User: The target is a DUF4160 domain-containing protein from Bacteroidota: MPKLAIYKTLVFFLYAYDLSERMHVHVSNTKSRKGKSAKIWLDTLEVFEQGSLTSKEINTEVKLLEKYGPQIAKRITEFATEGKINVLHLS

The starting antibody Fv, numbered sequentially along each chain, is: VH: QVQLVESGGGLVKPGGSLRLSCAASGFTFSGHNMTWIRQAPGQGLEWVSYISANGNSIYYADSVKGRFTISRDNAKNSLFLQMNSLRVEDTAVYYCARFGVMWQIEVWGQGTTVTVSS VL: DIQMTQSPSSLSASVGDRVTITCRASQSEIDVLNWYQQKPGKAPKLLIYASDLLQSGVPSRFSGSGSGTDFTLTISSLQPEDFATYYCQQYGNPRSLTFGQGTRLEIK

Predicted starting complex, target first:
């Protein structure tokens, strides 16, 4: 699964089959044994699956997407057309 | 097909109020973040306000904060801007606009003119 | 917050010329910048989004490039219908949504 961006232990990623759907991003925490990702629409920033992430983690992800959402969306487009991703390291 | 139509502009004295409306058609209005952008005569573009698709996230430019209120009625496919305590510098064409996925402003209305003058 | 400085503020060019308009952002970490065209009496129209992506229906003579603080809109072969004012715009936070001051392009 291609990674799009990393913030501490939070990883933003996609599955290749997601490219045919309304643009969204998966988010997981690498510290969690339970690996169910959150899913967030990139256009509205609505969380449509919380997965195993806490409310605090979801809030952090949404704030990051408020700033970096367009850059993450651009990486999805680059992957779809070129098969490559330059992972965005957030700080 | 995709269309945004503003209304409610007009002439008003300083200190007065106006309510702008924007009717949306040709797309699922409730799924889109929306914005108001204005342009004073002979000037550039200035962002005014933002509202998220579900209405829960709202922001204003500092120049209008406390005087303007953005709102939406998703059942009626409508966006609104309530403008109070109007000033001469609020004179502009006001555009209703829709964001795309990368938060570009991909759809613009035709604009409605607000003139604040004594 | 983000500030956008466009240059030049105006220019004249002949049909067929290659025209370059630049936009400088006050912050270096954004690689998303949009370009709009506005003709007199009309609403703006999106040309380029995310710095280098061409909006559907926009002629291929328009292109965008840049990263960091410096972004460029290029018209490879200027046409008479390209007379307009051009604006750059950045979005990193709804409170910092900012347009450049505009570049007026005249065709000679």
């Amino acid at each position: 699964m291609p990674k799009l961006a990393i913030y501490k232990t939070l990883v933003f990623f996609l599955y290749a089959y997601d490219l045919s759907e309304r643009m969204h991003v998966h988010v997981s925490n690498t510290k969690s044994r339970k690996g169910k990702s959150a899913k967030i629409w990139l256009d509205t920033l609505e969380v449509f699956e919380q997965g195993s992430l806490t409310s605090k983690e979801i809030n952090t992800e949404v704030k990051l997407l408020e700033k970096y959402g367009p850059q993450i969306a651009k990486r999805i487009t680059e992957f779809a057309t070129e098969g490559k991703i330059n992972v965005l390291h957030l700080s | 097909q995709v269309q945004l139509v503003e209304s409610g502009g007009g002439l008003v004295k300083p200190g007065g109020s106006l309510r702008l409306s924007c009717a949306a058609s040709g797309f699922t209005f409730s799924g889109h973040n929306m914005t108001w952008i204005r342009q004073a005569p002979g000037q550039g573009l200035e962002w005014v306000s933002y509202i998220s698709a579900n209405g829960n996230s709202i922001y204003y430019a500092d120049s209008v904060k406390g005087r303007f209120t953005i709102s939406r009625d998703n059942a009626k496919n409508s966006l609104f801007l309530q403008m109070n305590s109007l000033r001469v510098e609020d004179t502009a064409v006001y555009y209703c606009a829709r964001f795309g996925v990368m938060w570009q402003i991909e759809v613009w209305g035709q604009g409605t003119t607000v003139t604040v003058s004594s | 917050d983000i500030q956008m400085t466009q240059s030049p503020s105006s220019l004249s060019a002949s049909v067929g010329d290659r025209v370059t308009i630049t936009c400088r952002a006050s912050q270096s970490e954004i690689d998303v910048l949009n370009w709009y065209q506005q003709k007199p009496g009309k609403a703006p129209k999106l040309l380029i989004y995310a710095s280098d992506l061409l909006q559907s229906g926009v002629p291929s003579r328009f292109s965008g490039s840049g990263s960091g603080t410096d972004f460029t809109l290029t018209i490879s072969s200027l046409q008479p219908e390209d007379f307009a004012t051009y604006y750059c715009q950045q979005y990193g936070n709804p409170r910092s949504l900012t347009f450049g001051q505009g570049t007026r392009l005249e065709i000679k």

All structures and binding outcomes here are computed, and none is measured.

Is the candidate with heavy-chain M102F and light-chain V32L predicted to bind more strongly?

Advisor: Yes, it appears to, and it becomes the baseline. Heavy-chain F102 rests against target A73 and K74, as the methionine does. The longer light-chain L32 keeps target P70 and Q71 and also reaches K74. Larger hydrophobic side chains may cover this helix better, though neither mutation is tested alone.

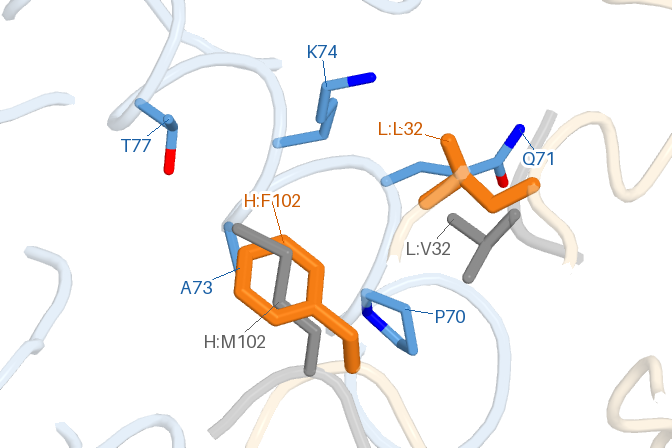
Heavy-chain M102F and light-chain V32L near target P70, Q71, A73 and K74, with old side chains gray, new ones orange and target residues blue. Throughout, dashed lines are the polar contacts of just the one model drawn; some don't hold up in repeat predictions, and the text doesn't count them.

User: Is binding gained or reduced with heavy-chain Y59R and V101F plus light-chain R95L?

Advisor: Reduced, in the prediction, so the baseline stands. Heavy-chain R59 loses the tyrosine's hydrogen bond to target E66, while light-chain 95 has no lasting contact either way. Heavy-chain F101 adds target P70 and A73 to L42 and D43, but the pose shifts and heavy-chain N33 loses its hydrogen bond to the target D43 backbone. The ring may be too bulky here.

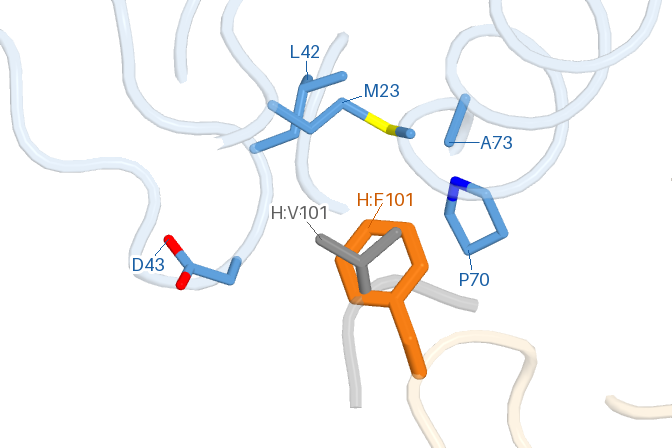
Heavy-chain V101F among target L42, D43, P70 and A73.

User: Should I expect light-chain G92E and P94V to boost binding?

Advisor: Yes, a boost is predicted, and both mutations carry forward. Neither original residue steadily engages the target. Now light-chain E92 grazes target K67, while V94 lies against target E66 and forms a backbone-to-backbone hydrogen bond with it. Valine has the backbone NH that proline lacks, which may contribute to the pair's gain.

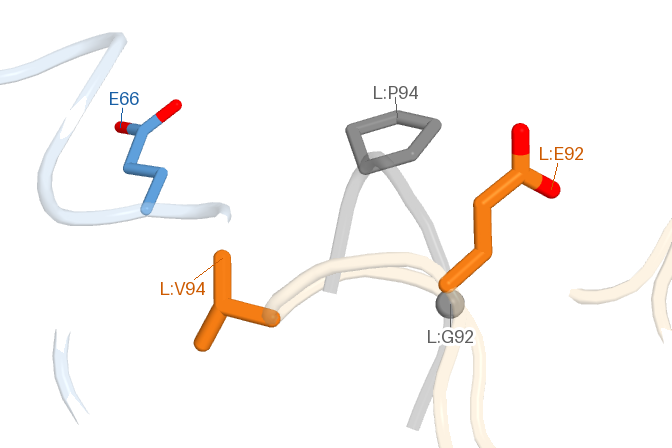
Light-chain P94V and G92E with target E66, the old binder overlaid on the new pose.

User: Classify the effect of heavy-chain S57D and Y59L on binding as increased, decreased or unchanged.

Advisor: Decreased, as modelled, so neither is kept. Heavy-chain 57 has no stable contact before or after, and L59 gives up the tyrosine's faint touch on target E66. The hydrogen bond from light-chain E29 to target Y68 also disappears. The small local changes do not clearly explain the decline.

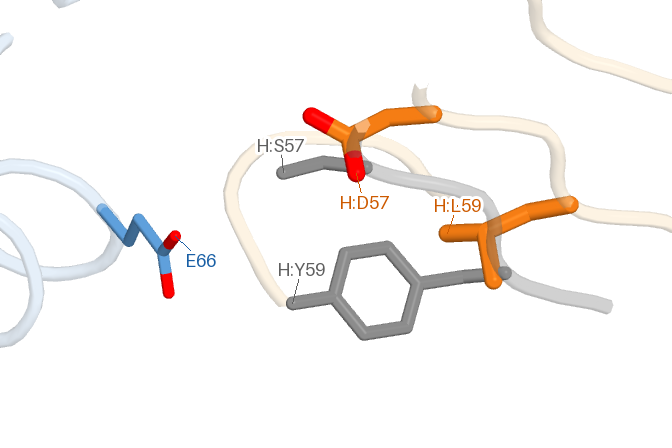
Heavy-chain Y59L and S57D near target E66.

User: In which direction do heavy-chain W103F and I105F with light-chain N93S push binding?

Advisor: Upward, by prediction, making this the new baseline. Heavy-chain F103 keeps the tryptophan's contacts with target E66, K67 and P70 but lets go of L65. Light-chain 93 stays against target K67, and heavy-chain 105 remains without a steady partner. Heavy-chain Y59 now settles against target E66. The smaller ring at 103 may let its neighbours fit better, but the credit belongs to the set.

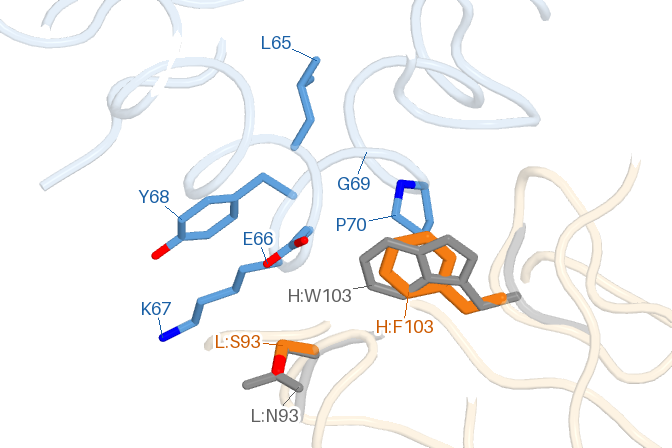
Heavy-chain W103F and light-chain N93S along target L65 to P70.

User: Is the light-chain L53Y and S93K candidate predicted to bind more strongly?

Advisor: No, it is predicted to bind more weakly and is dropped. Light-chain Y53 keeps target K74 and adds T77, and K93 meets target K67 as the serine does. However, light-chain A50 loses its packing with target K74, and heavy-chain F103 with target K67. Crowding by the tyrosine, or placing lysine beside lysine, could be responsible.

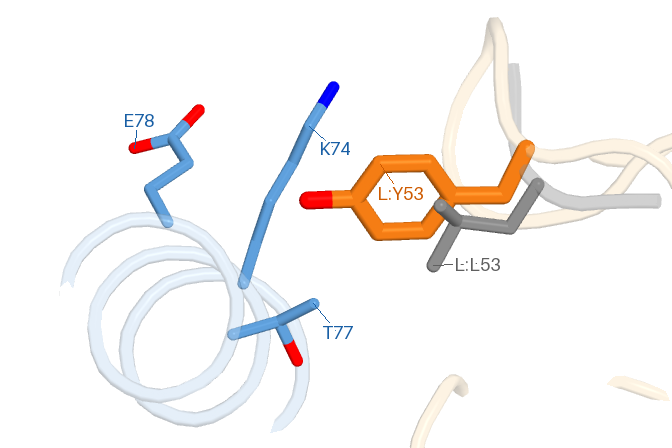
Light-chain L53Y beside target K74, T77 and E78.

User: Is binding gained or reduced with light-chain L53S and Y91E?

Advisor: Predicted binding is reduced, and the baseline holds. Light-chain S53 only brushes target K74, which the leucine lies against. Light-chain E91 still meets target P70, but a carboxylate is probably a poorer partner for proline than an aromatic ring is. Light-chain E29 and D31 also lose their hydrogen bonds to target Y68 and Q71, respectively.

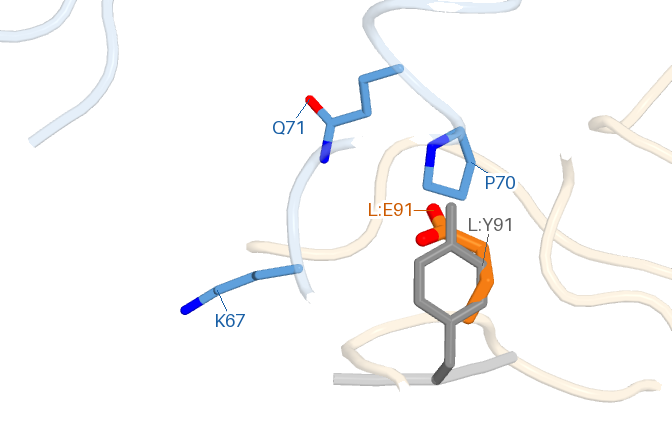
Light-chain Y91E near target K67, P70 and Q71.

User: Should I expect light-chain L32I and R95S to boost binding?

Advisor: No, expect about the same binding, so the baseline stays. Light-chain I32 retains target P70 and Q71 but no longer reaches K74. Light-chain S95 removes a positive charge close to target K63 and makes no lasting contact. Lost packing and eased repulsion may cancel, or both may matter little.

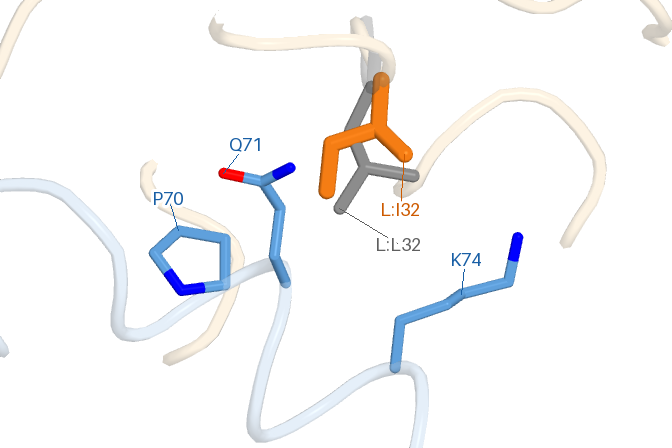
Light-chain L32I with target P70, Q71 and K74.

User: How would you classify the effect of heavy-chain F102W with light-chain A50W and E92Q?

Advisor: Greatly decreased binding is predicted, and the candidate is discarded. Its position on the target is too uncertain to assign contacts. In the baseline, heavy-chain F102 and light-chain A50 both press against target K74, while light-chain E92 skims target K67. Two tryptophans may overfill the space around K74, but that is conjecture.

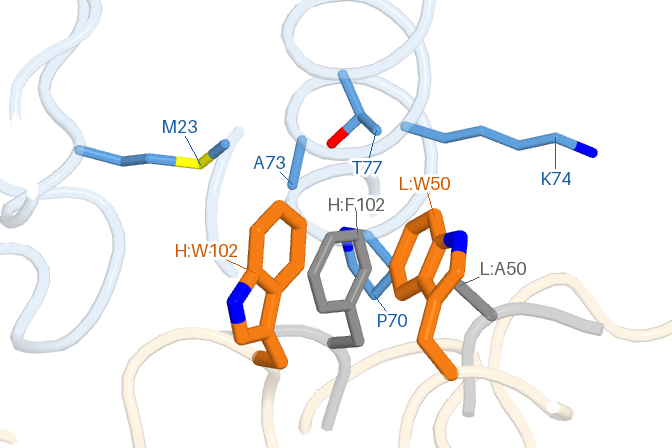
Heavy-chain F102W and light-chain A50W with target P70, A73, K74 and T77.

User: Which way do heavy-chain N54S and light-chain R95S push binding?

Advisor: Nowhere much; predicted binding stays put, as does the baseline. Heavy-chain S54 loses the asparagine's hydrogen bond and most of its contact with target E46, while heavy-chain S57 gains a hydrogen bond to target E66. Removing the light-chain R95 charge near target K63 again brings no net benefit. Neither mutated position seems decisive.

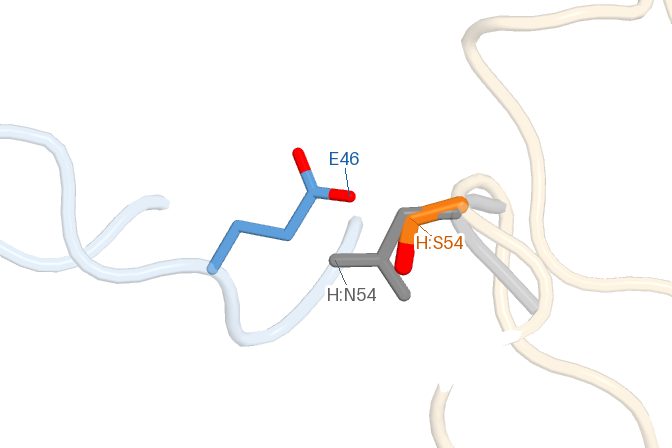
Heavy-chain N54S beside target E46.

User: Is the candidate with heavy-chain N54K and light-chain E29F and D31L predicted to bind more strongly?

Advisor: No, its modelled binding is weaker, so it is set aside. Light-chain E29 forms a salt bridge with target K67, a hydrogen bond to Y68 and a backbone hydrogen bond to Q71; F29 keeps none of them. Light-chain L31 loses the aspartate's hydrogen bond to target Q71. Heavy-chain K54 touches target E46 without the former hydrogen bond. Hydrophobic side chains seem ill suited to the polar groups facing this light-chain loop.

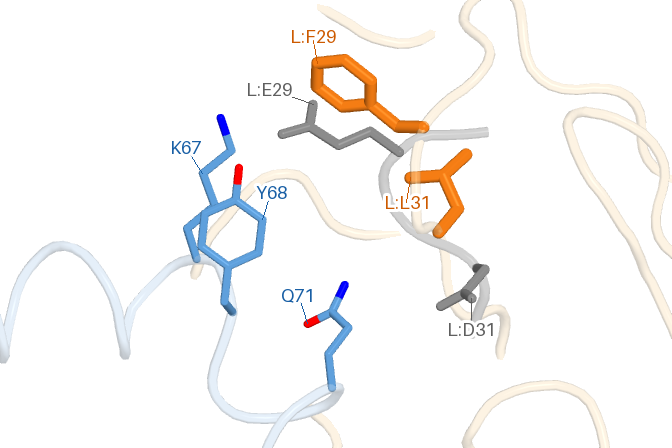
Light-chain E29F and D31L near target K67, Y68 and Q71.

User: Is binding gained or reduced with heavy-chain A53G, V101R and F103I?

Advisor: Sharply reduced, in the prediction, and none carries forward. Heavy-chain G53 lacks the methyl group that meets target T44. Heavy-chain R101 keeps target D43 but trades L42 for M23 and A73, bringing a charge among nonpolar residues. Heavy-chain I103 holds target P70 but loses E66 and K67. Thinner packing and an awkwardly placed charge may both contribute.

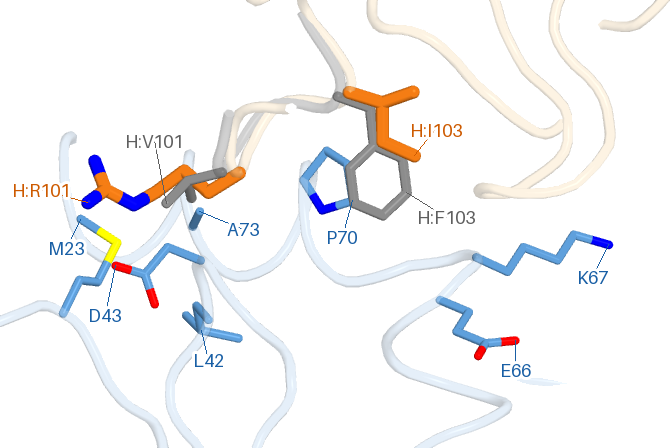
Heavy-chain V101R and F103I among target M23, L42, D43, E66, K67, P70 and A73.

User: Should I expect a boost from light-chain E29Y and I30V?

Advisor: No, expect a decline, leaving the baseline in place. Light-chain Y29 loses the glutamate's links to target K67, Y68 and Q71, and the shorter V30 falls away from target K67. Light-chain D31 also stops hydrogen bonding to target Q71. Even an aromatic ring bearing a hydroxyl seems a poor substitute for the glutamate, though the valine may share the blame.

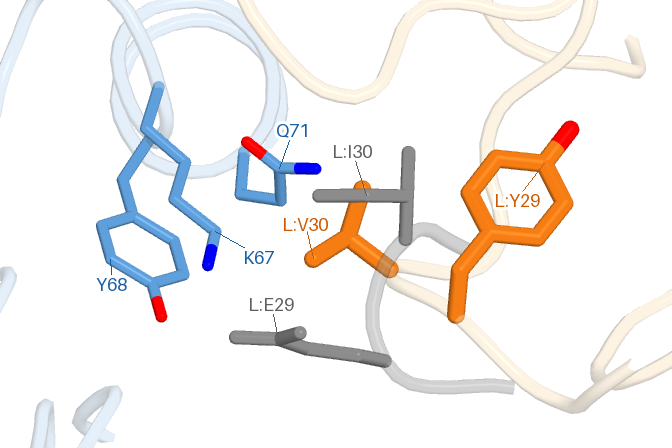
Light-chain E29Y and I30V with target K67, Y68 and Q71.

User: Classify the effect of heavy-chain N33P and F103I plus light-chain E29D.

Advisor: Strongly decreased, as computed, so the baseline remains. Heavy-chain P33 touches target D43 and T44 but cannot donate the asparagine's hydrogen bond to the D43 backbone. Heavy-chain I103 again retains only target P70. Light-chain D29 preserves the salt bridge to target K67 but loses Y68 and Q71, suggesting that length matters as well as charge. Both candidates containing F103I fare very poorly, though neither isolates it.

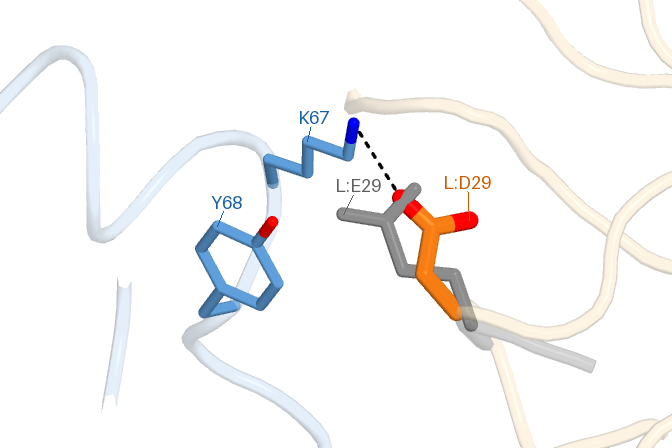
Light-chain E29D beside target K67 and Y68.

User: In which direction do heavy-chain G31D and light-chain Y91F push binding?

Advisor: Neither way appreciably, by prediction, and they are not adopted. Heavy-chain D31 adds only glancing contacts with target R22 and D43 to the glycine's faint one with T44. Light-chain F91 sits on target P70 as the tyrosine does, which suggests that the ring matters more than its hydroxyl.

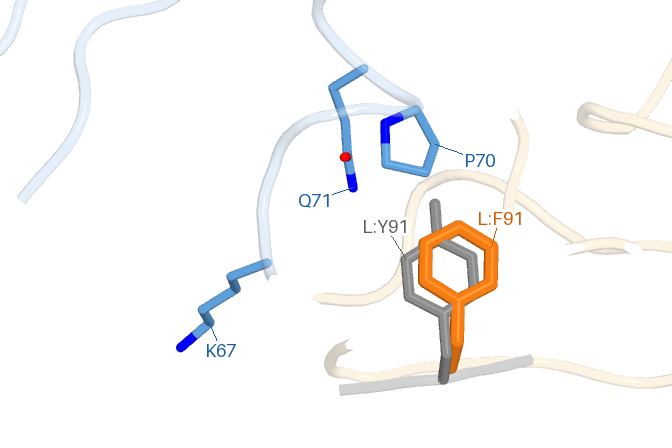
Light-chain Y91F near target K67, P70 and Q71.

User: Is the light-chain E29K, D52W and S93Y candidate predicted to bind more strongly?

Advisor: No, it is predicted to bind far more weakly and is not kept. Light-chain K29 loses the salt bridge to target K67 and the hydrogen bonds, merely grazing target Q71. Light-chain W52 forfeits the salt bridge to target K74, and light-chain A50 loses its backbone hydrogen bond there too. Light-chain 93 still contacts target K67. Depriving both lysines of their acidic partners is a plausible cause.

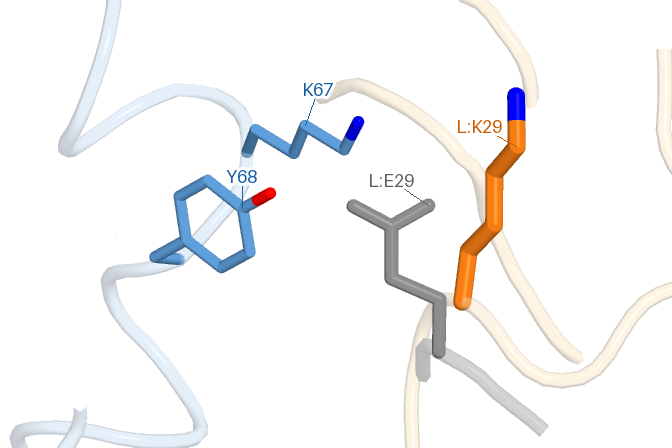
Light-chain E29K beside target K67 and Y68.

User: Which design is best overall?

Advisor: The baseline carrying heavy-chain M102F, W103F and I105F with light-chain V32L, G92E, N93S and P94V. It is predicted to bind far better than the starting antibody, and its interface is modelled with confidence.

Its sequence is: VH: QVQLVESGGGLVKPGGSLRLSCAASGFTFSGHNMTWIRQAPGQGLEWVSYISANGNSIYYADSVKGRFTISRDNAKNSLFLQMNSLRVEDTAVYYCARFGVFFQFEVWGQGTTVTVSS VL: DIQMTQSPSSLSASVGDRVTITCRASQSEIDLLNWYQQKPGKAPKLLIYASDLLQSGVPSRFSGSGSGTDFTLTISSLQPEDFATYYCQQYESVRSLTFGQGTRLEIK

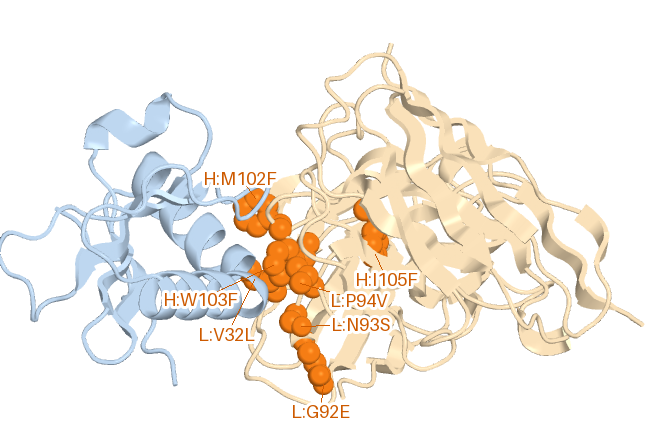
The whole final complex, with the target pale blue, the binder pale orange and side chains that differ from the start as orange spheres.

User: What does this target want from a binder?

Advisor: The predictions favor well-sized hydrophobic side chains along the target's helical stretch from E66 to K74: phenylalanine at heavy-chain 102 and 103, leucine or isoleucine at light-chain 32, and an aromatic ring at light-chain 91 against target P70. Light-chain V94 adds packing and a backbone hydrogen bond at target E66.

Around that core they favor acidic light-chain residues: E29 for target K67 and Y68, D31 for target Q71, and D52 for target K74. Heavy-chain N33, A53 and V101 meet the target loop from L42 to T44 with a hydrogen bond donor and compact nonpolar side chains. Heavy-chain 31 and 54 and light-chain 95 look more tolerant.

They disfavor aromatic or positive replacements for light-chain E29, nonpolar ones for light-chain D31 and D52, more bulk around target K74 or at heavy-chain 101, and losing the ring at heavy-chain 103 or light-chain 91. Because every candidate combines mutations, each single-position preference remains an inference.